Student: The target is GlcG protein. Where does the nanobody sit on it?

Target sequence: MTVLTLAKAIEIIGAAFAKGAELELKPLGVSVLDAGAHLVAFQRQDGASFLRPQMSAGKAYGALAIGMGSRRVEAFAKERPHLVAGISDVSGGRVLPVVGGVLIRDTSGTVIGAVGISGDTSDNDEAAAIAGIEAAGFTADPG

Starting nanobody: DVQLQASGGGSVQAGGSLRLSCVASQNISTIYLLGWYRQVPGSQRERVALIFGDEIKYAGSVEGRFTISRDNAKNSIYLQMNNLKPEDSAVYYCRAASIYSYWGQGTQVTVSS

Predicted structure:
């Protein structure tokens, strides 16, 4: 069982920022949570909104809590809004059901954490998260 | 701050070659995005060649003619430009990006027909 280390979380964040630079994105905030949904690392680029820690973490948290990448979580929230709102309430309001939360899977397919990104469009946030996860040698599952 | 110093530009006839160099003031071995961009006056800066981690990407117009490389020991990135064409004339800028994005000051490349 692979454990998500701080060193790997920092690699993920750095590569996500580099992808944002490649795509010319607005300033990002990036959260990396472990499999227990505990914050391992967060970094915010200069000029990013002060709410980026909560938004990025909420996207990653939602993916972990529901067990699917945020693209599927967002679709689920549109289809069954009562259920997703209830899950967020049960969690203490920690779920943001919006694209930009990506599960981190090891080579065996086990979820070892999630990345959440906020700062640009949801599709671009997802692209940066995928690039960060893959650069660190893991498999990205956006849903 | 990372300071980038670009050099190696100049004038050359079509079909010729140039090698651009960009020296960073700090260690670049951990920087995920290194690249060269170019700009013609009045146009937006365009991507020419990038190193992203272990992956290298080129603009279609330069693929097969340009080669980007890095030398971590010298904190340098290079752009070898072969078979130059007049449309390659521009100011070339190097870039290093991770949490922060840094640009060199540019070096002029002029290709005459």
């Amino acid at each position: 069982m692979t454990v998500l280390t701080l060193a790997k979380a920092i690699e993920i964040i750095g590569a996500a920022f580099a992808k944002g630079a490649e795509l010319e994105l607005k300033p990002l905030g990036v959260s990396v949570l472990d499999a227990g949904a505990h914050l391992v690392a967060f970094q915010r680029q200069d000029g990013a909104s002060f709410l980026r820690p909560q938004m990025s973490a909420g996207k990653a948290y939602g993916a972990l809590a529901i067990g699917m990448g945020s693209r599927r979580v967002e679709a689920f929230a549109k289809e069954r809004p009562h259920l997703v709102a209830g899950i967020s309430d049960v969690s203490g309001g920690r779920v943001l059901p919006v694209v930009g939360g990506v599960l981190i899977r090891d080579t065996s397919g086990t979820v070892i954490g999630a990345v959440g990104i906020s700062g640009d469009t949801s599709d671009n946030d997802e692209a940066a998260a995928i690039a960060g996860i893959e650069a660190a040698g893991f498999t990205a599952d956006p849903g | 701050d990372v300071q980038l110093q670009a050099s190696g530009g100049g004038s050359v006839q079509a079909g010729g070659s140039l090698r651009l160099s960009c020296v960073a003031s700090q260690n670049i071995s951990t920087i995920y995005l290194l690249g060269w961009y170019r700009q013609v006056p009045g146009s937006q800066r365009e991507r020419v060649a990038l190193i992203f981690g272990d992956e290298i990407k080129y603009a279609g117009s330069v693929e097969g003619r340009f080669t980007i490389s890095r030398d971590n020991a010298k904190n340098s990135i290079y752009l070898q430009m072969n078979n130059l064409k007049p449309e390659d004339s521009a100011v070339y800028y190097c870039r290093a990006a991770s949490i922060y994005s840094y640009w060199g000051q540019g070096t002029q490349v002029t290709v005459s027909s």

Tutor: Mainly along one helix, where the target's small Gly14, Ala15, Ala18 and Ala21 form a nonpolar patch bordered by Phe17, Lys19 and Glu22. Ala135 lies on a neighbouring helix. All structures and outcomes here are computed from predicted interfaces, and none is measured. Numbering is sequential along each chain and follows no antibody scheme.

Student: What do Tyr32Phe in CDR1 and Leu50Ile and Phe52Leu in CDR2 do?

Tutor: They make a poorer predicted binder than the start. Originally, Tyr32 rests against the target's Ala15 and Ala135, Leu50 against Glu22, and Phe52 across Ala15, Ala18 and Lys19. The substitutions look conservative, but the variant has no reliable placement, so its new contacts are unknown.

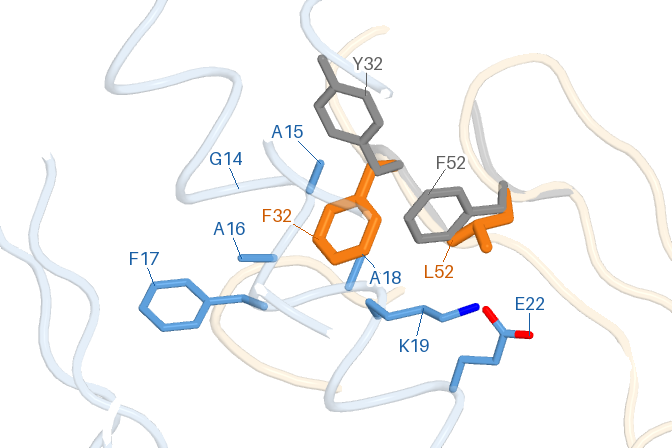
Tyr32Phe and Phe52Leu are overlaid on the earlier pose, with old side chains gray, new ones orange, and target residues including Ala15 and Ala18 blue. Each close-up shows one of several predicted models, with close polar atoms joined by dashes; the text goes by what most predictions agree on, which may be fewer bonds.

Student: What about Leu50Tyr alone?

Tutor: Predicted binding is weaker than for the start. A large aromatic ring may not fit where leucine meets the target's Glu22, though the pose is too uncertain to show this.

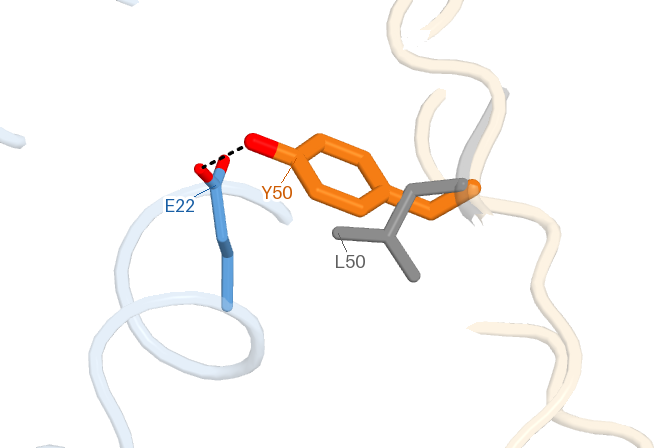
Leu50Tyr is shown beside target Glu22.

Student: And Lys57Ser in CDR2, with Ser98Lys and Tyr100Phe in CDR3?

Tutor: The predicted effect is negative. Lys57 forms a salt bridge with the target's Glu22, despite lying near its positive Lys19, while Ser98 and Tyr100 only graze the surface. Losing the bridge might outweigh any relief of repulsion, but there is no dependable new structure to check.

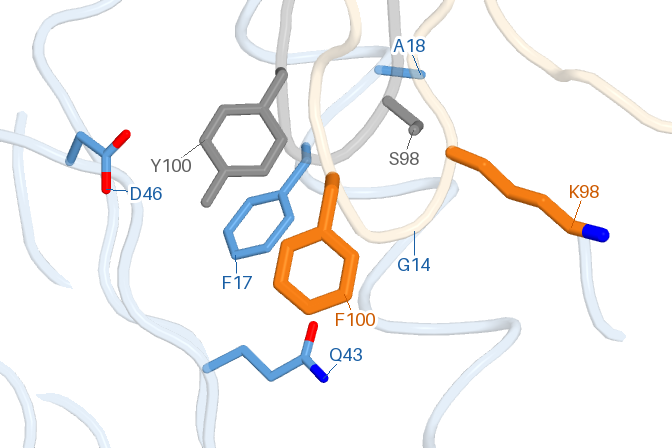
Ser98Lys and Tyr100Phe appear with target Phe17, Gln43 and Asp46.

Student: How do Tyr32Gly, Lys57Met and Ala97Ile fare?

Tutor: This is a poorer predicted binder, with an unsettled pose. Glycine removes the ring over the target's Ala15, methionine cannot form a salt bridge, and isoleucine adds bulk where Ala97 brushes the target's Ala18 and Ala21. Any of these could contribute.

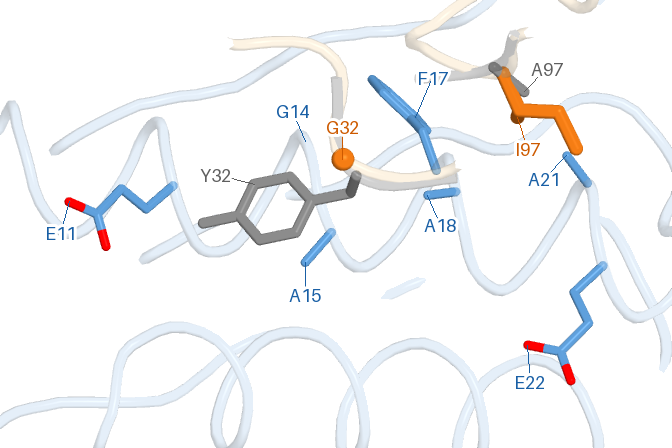
Tyr32Gly and Ala97Ile are overlaid on the earlier pose near target Ala15, Ala18 and Ala21.

Student: What does Ile31Phe do in CDR1?

Tutor: It weakens predicted binding. Ile31 has no steady contact with the target and the variant cannot be placed with confidence, so contacts do not explain this result.

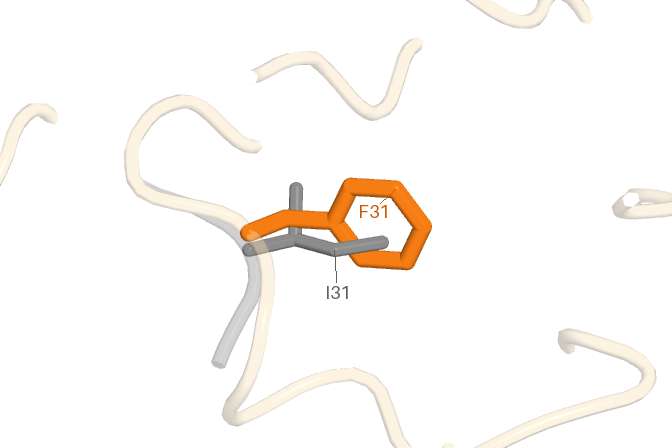
Ile31Phe is shown with no target residue close enough to draw.

Student: Suppose the design has Tyr32Phe, Phe52Ser and Ser98Arg?

Tutor: Predicted binding is weaker, and the placement is doubtful. A small polar serine probably cannot cover the target's Ala15 and Ala18 as Phe52 does, although its effect is not separated from the other two.

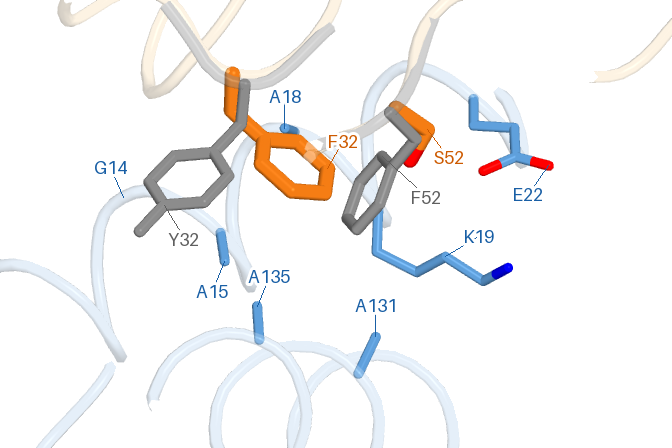
Tyr32Phe and Phe52Ser are overlaid on the earlier pose near target Ala15, Ala18 and Lys19.

Student: And Tyr32Gly, Phe52Arg and Lys57Asp?

Tutor: The predicted effect is negative. Both rings on the alanine patch are gone, and the partner of the target's Glu22 becomes an acid that might repel it. That is inference, since no clear pose emerges.

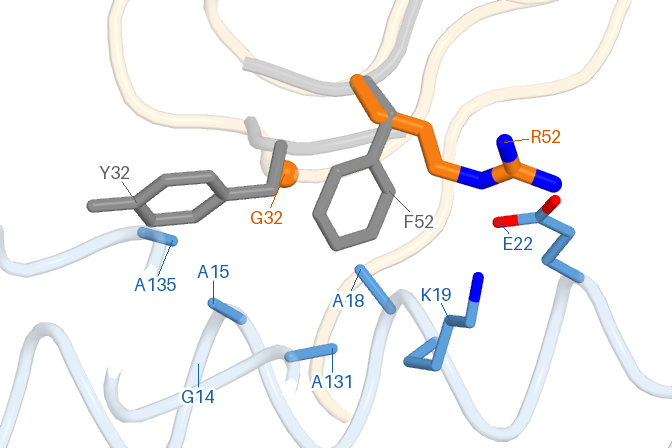
Phe52Arg and Tyr32Gly are overlaid on the earlier pose near target Ala15, Lys19 and Ala135.

Student: What about Tyr32Glu, Leu33Gly and Ile99Phe?

Tutor: They give a poorer predicted binder. In the start, Leu33 lies against the target's Ala21 and Glu22, and Ile99 against Phe17. The new contacts are unresolved, but a charge at 32 and no side chain at 33 plausibly cost nonpolar packing.

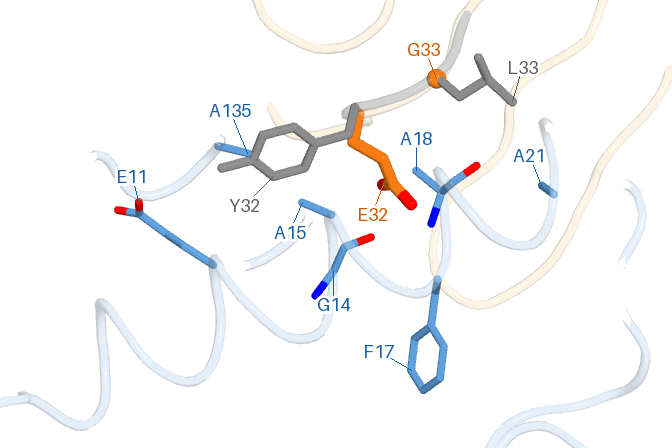
Tyr32Glu and Leu33Gly are overlaid on the earlier pose near target Glu11, Ala15 and Ala21.

Student: How about Tyr32Phe, Leu33Ala and Lys57His?

Tutor: Predicted binding is weaker, so the start remains the best design so far. Alanine has less reach than leucine, and mostly neutral histidine is an unlikely salt-bridge partner. Both could loosen the hold around the target's Glu22, though the pose is uncertain.

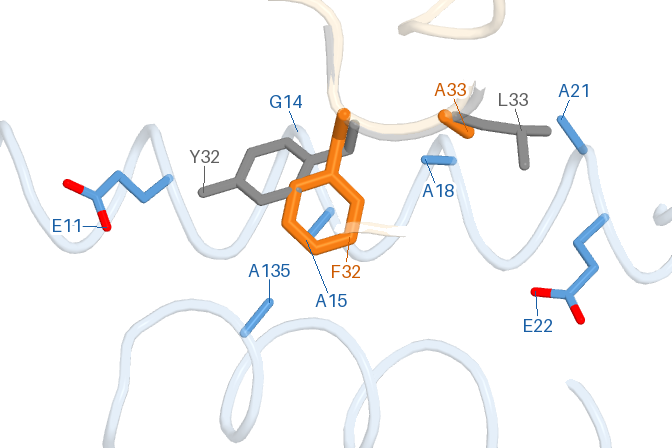
Tyr32Phe and Leu33Ala are overlaid on the earlier pose near target Ala15, Ala21 and Glu22.

Student: What does Gly53Arg do in CDR2?

Tutor: It makes a far better predicted binder and becomes the best design so far. Gly53 has no steady contact, whereas arginine reaches the target's Ala135, and the binder's Tyr32 gains contact with Ala18. The long side chain probably extends the interface over the neighbouring helix, and replacing glycine may also steady the loop.

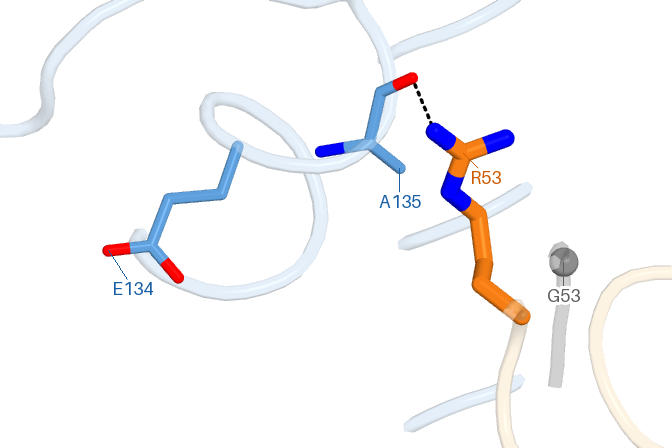
Gly53Arg is shown with target Glu134 and Ala135.

Student: From there, what about Tyr32Lys, Phe52Tyr and Arg53Ser?

Tutor: Predicted binding is far weaker. In the best design so far, Tyr32 hydrogen-bonds to the backbone of the target's Glu11 and covers Gly14, Ala15 and Ala18, while Phe52 also reaches Ala131. The variant has no trustworthy pose, but it puts more polar groups at both positions and shortens the side chain reaching Ala135.

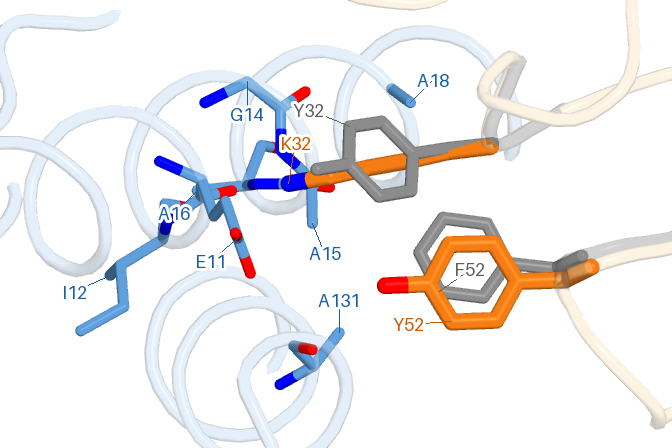
Phe52Tyr and Tyr32Lys are overlaid on the earlier pose near target Glu11, Ala15 and Ala131.

Student: And Arg53Lys, Ser98Gly and Ile99Gln?

Tutor: The predicted effect is positive, and all three carry forward. Lys53 keeps the packing against the target's Ala135 and adds a hydrogen bond to its backbone. Gln99 lies on the target's Phe17 as isoleucine does, but also hydrogen-bonds to Gln43 and the backbone of Ile10. Position 98 still only grazes the surface, and the binder's Tyr32 loses its Ala18 contact. Adding hydrogen bonds while keeping packing may explain the gain, though no substitution is isolated.

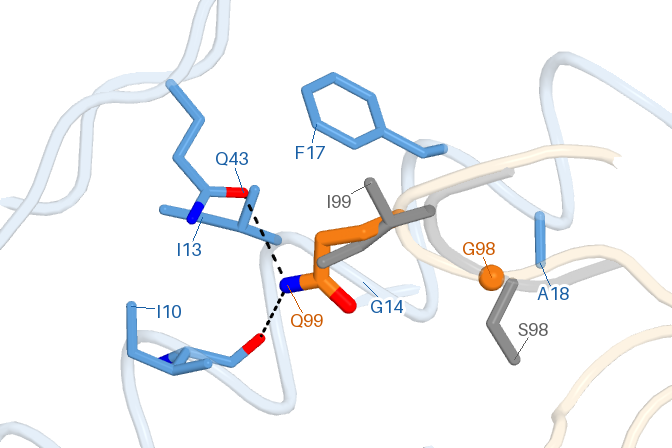
Ile99Gln and Ser98Gly appear with target Ile10, Phe17 and Gln43.

Student: What happens with Tyr32Arg, Leu50Asn and Lys57Asp?

Tutor: This is a far poorer predicted binder than the best design so far. Arginine brings charge to a position facing the target's Gly14, Ala15 and Ala135, while the others could undo the packing and salt bridge at Glu22. The new arrangement is too uncertain to confirm either idea.

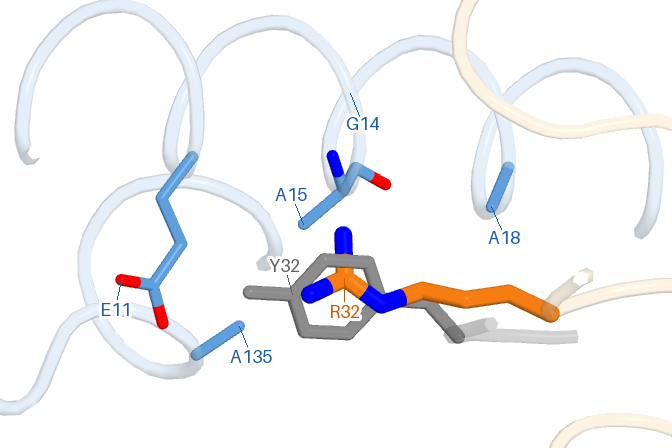
Tyr32Arg is shown with target Gly14, Ala15 and Ala135.

Student: And Leu33Ile by itself?

Tutor: The predicted effect is strongly negative, and the complex has no reliable pose. Isoleucine matches leucine in size and greasiness but branches closer to the backbone. This suggests that shape matters at 33, either for fitting the target's Ala21 and Glu22 or for supporting the binder's loop.

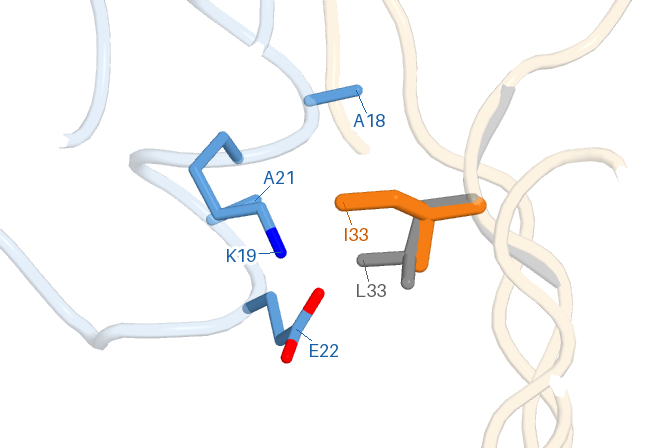
Leu33Ile is overlaid on the earlier pose near target Ala21 and Glu22.

Student: What do Tyr32Trp, Arg95Tyr and Gly98Gln do?

Tutor: Predicted binding is about unchanged, and they are not kept. Trp32 adds the target's Glu11 and Ala18 to tyrosine's contacts, Gln98 settles against Gly14, and the binder's Phe52 reaches Ala135. In CDR3, however, Arg95 presses on the target's Ala21 and hydrogen-bonds to its backbone, whereas Tyr95 hardly reaches it. The gains and losses may cancel.

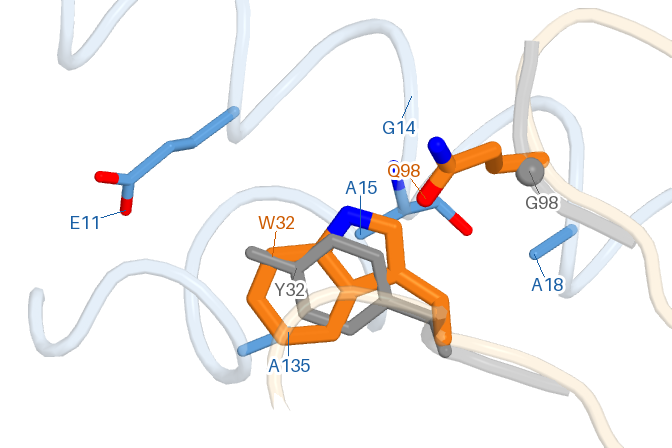
Tyr32Trp and Gly98Gln appear with target Glu11, Gly14 and Ala18.

Student: How about Tyr32Leu, Leu50Ala and Arg95Tyr?

Tutor: Predicted binding is much weaker. The design gives up the ring at 32, shortens the side chain against the target's Glu22, and removes the arginine that bonds to Ala21. Its placement is unclear, but Arg95Tyr is tolerated in the previous design, so the accompanying substitutions seem to matter.

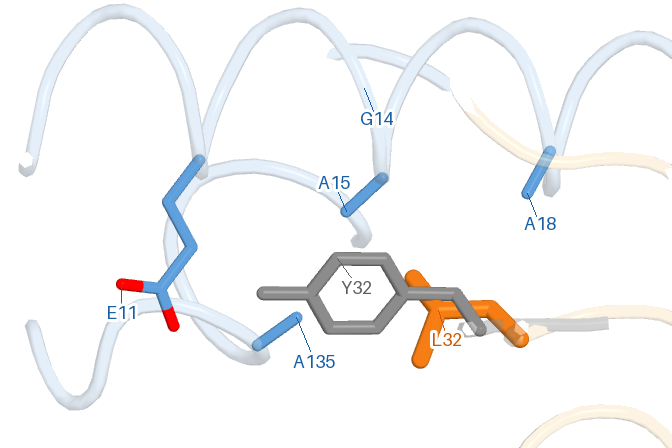
Tyr32Leu is shown with target Gly14, Ala15 and Ala135.

Student: And Ile31Phe, Tyr32Phe and Gly98Ser?

Tutor: They make a better predicted binder and are kept. Phe32 retains tyrosine's contacts and adds packing against the target's Glu11. The binder's Gln99 gains contact with Gly14, while Lys53 loses its packing on Ala135 but keeps the hydrogen bond. Phe31 makes no steady contact, and Ser98 only skims the helix. A fully nonpolar ring at 32 may suit this patch, but Tyr32Phe and Ile31Phe both occur in poorer predicted binders too, so context may matter and neither earns the credit alone.

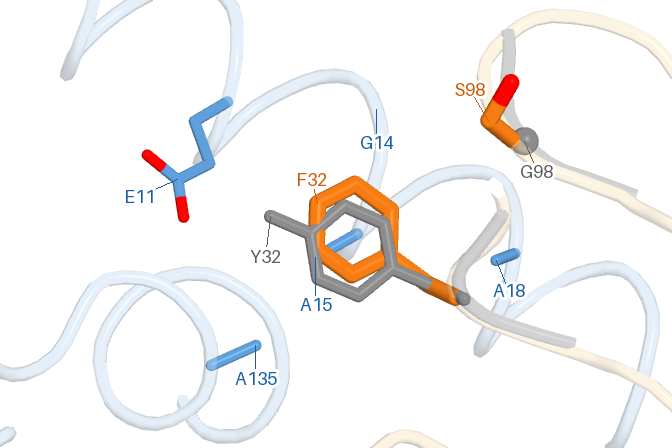
Tyr32Phe and Gly98Ser appear with target Glu11, Gly14 and Ala15.

Student: Which design is best overall?

Tutor: That one, a far better predicted binder than the start. It carries Ile31Phe, Tyr32Phe, Gly53Lys and Ile99Gln, with serine restored at 98.

Final nanobody: DVQLQASGGGSVQAGGSLRLSCVASQNISTFFLLGWYRQVPGSQRERVALIFKDEIKYAGSVEGRFTISRDNAKNSIYLQMNNLKPEDSAVYYCRAASQYSYWGQGTQVTVSS

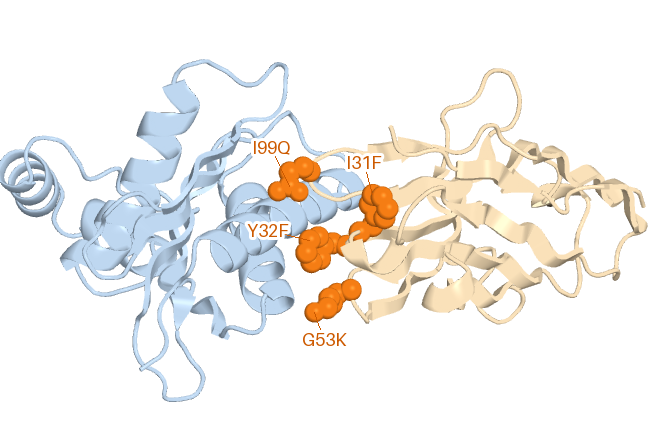
The final complex shows the target pale blue and the binder pale orange, with side chains that differ from the start as orange spheres.

Student: What does this target want from a binder?

Tutor: The predictions favor aromatic rings at binder positions 32 and 52, covering the target's glycine and alanine patch. At 53 they favor a long arginine or lysine reaching Ala135, and Gly53Arg is the only gain traced to a single substitution. Glutamine at 99 appears to suit the edge of the site, combining packing on the target's Phe17 with hydrogen bonds.

Around the target's Ala21 and Glu22, they favor keeping the binder's Leu33, Leu50 and salt-bridging Lys57. Arg95 and framework Arg47 hydrogen-bond to the target backbone there in the final design. The predictions argue most directly against isoleucine at 33 and tyrosine at 50. They also disfavor small or charged residues at 32 and 52 and loss of the positive charge at 57, though that evidence comes only from combined substitutions.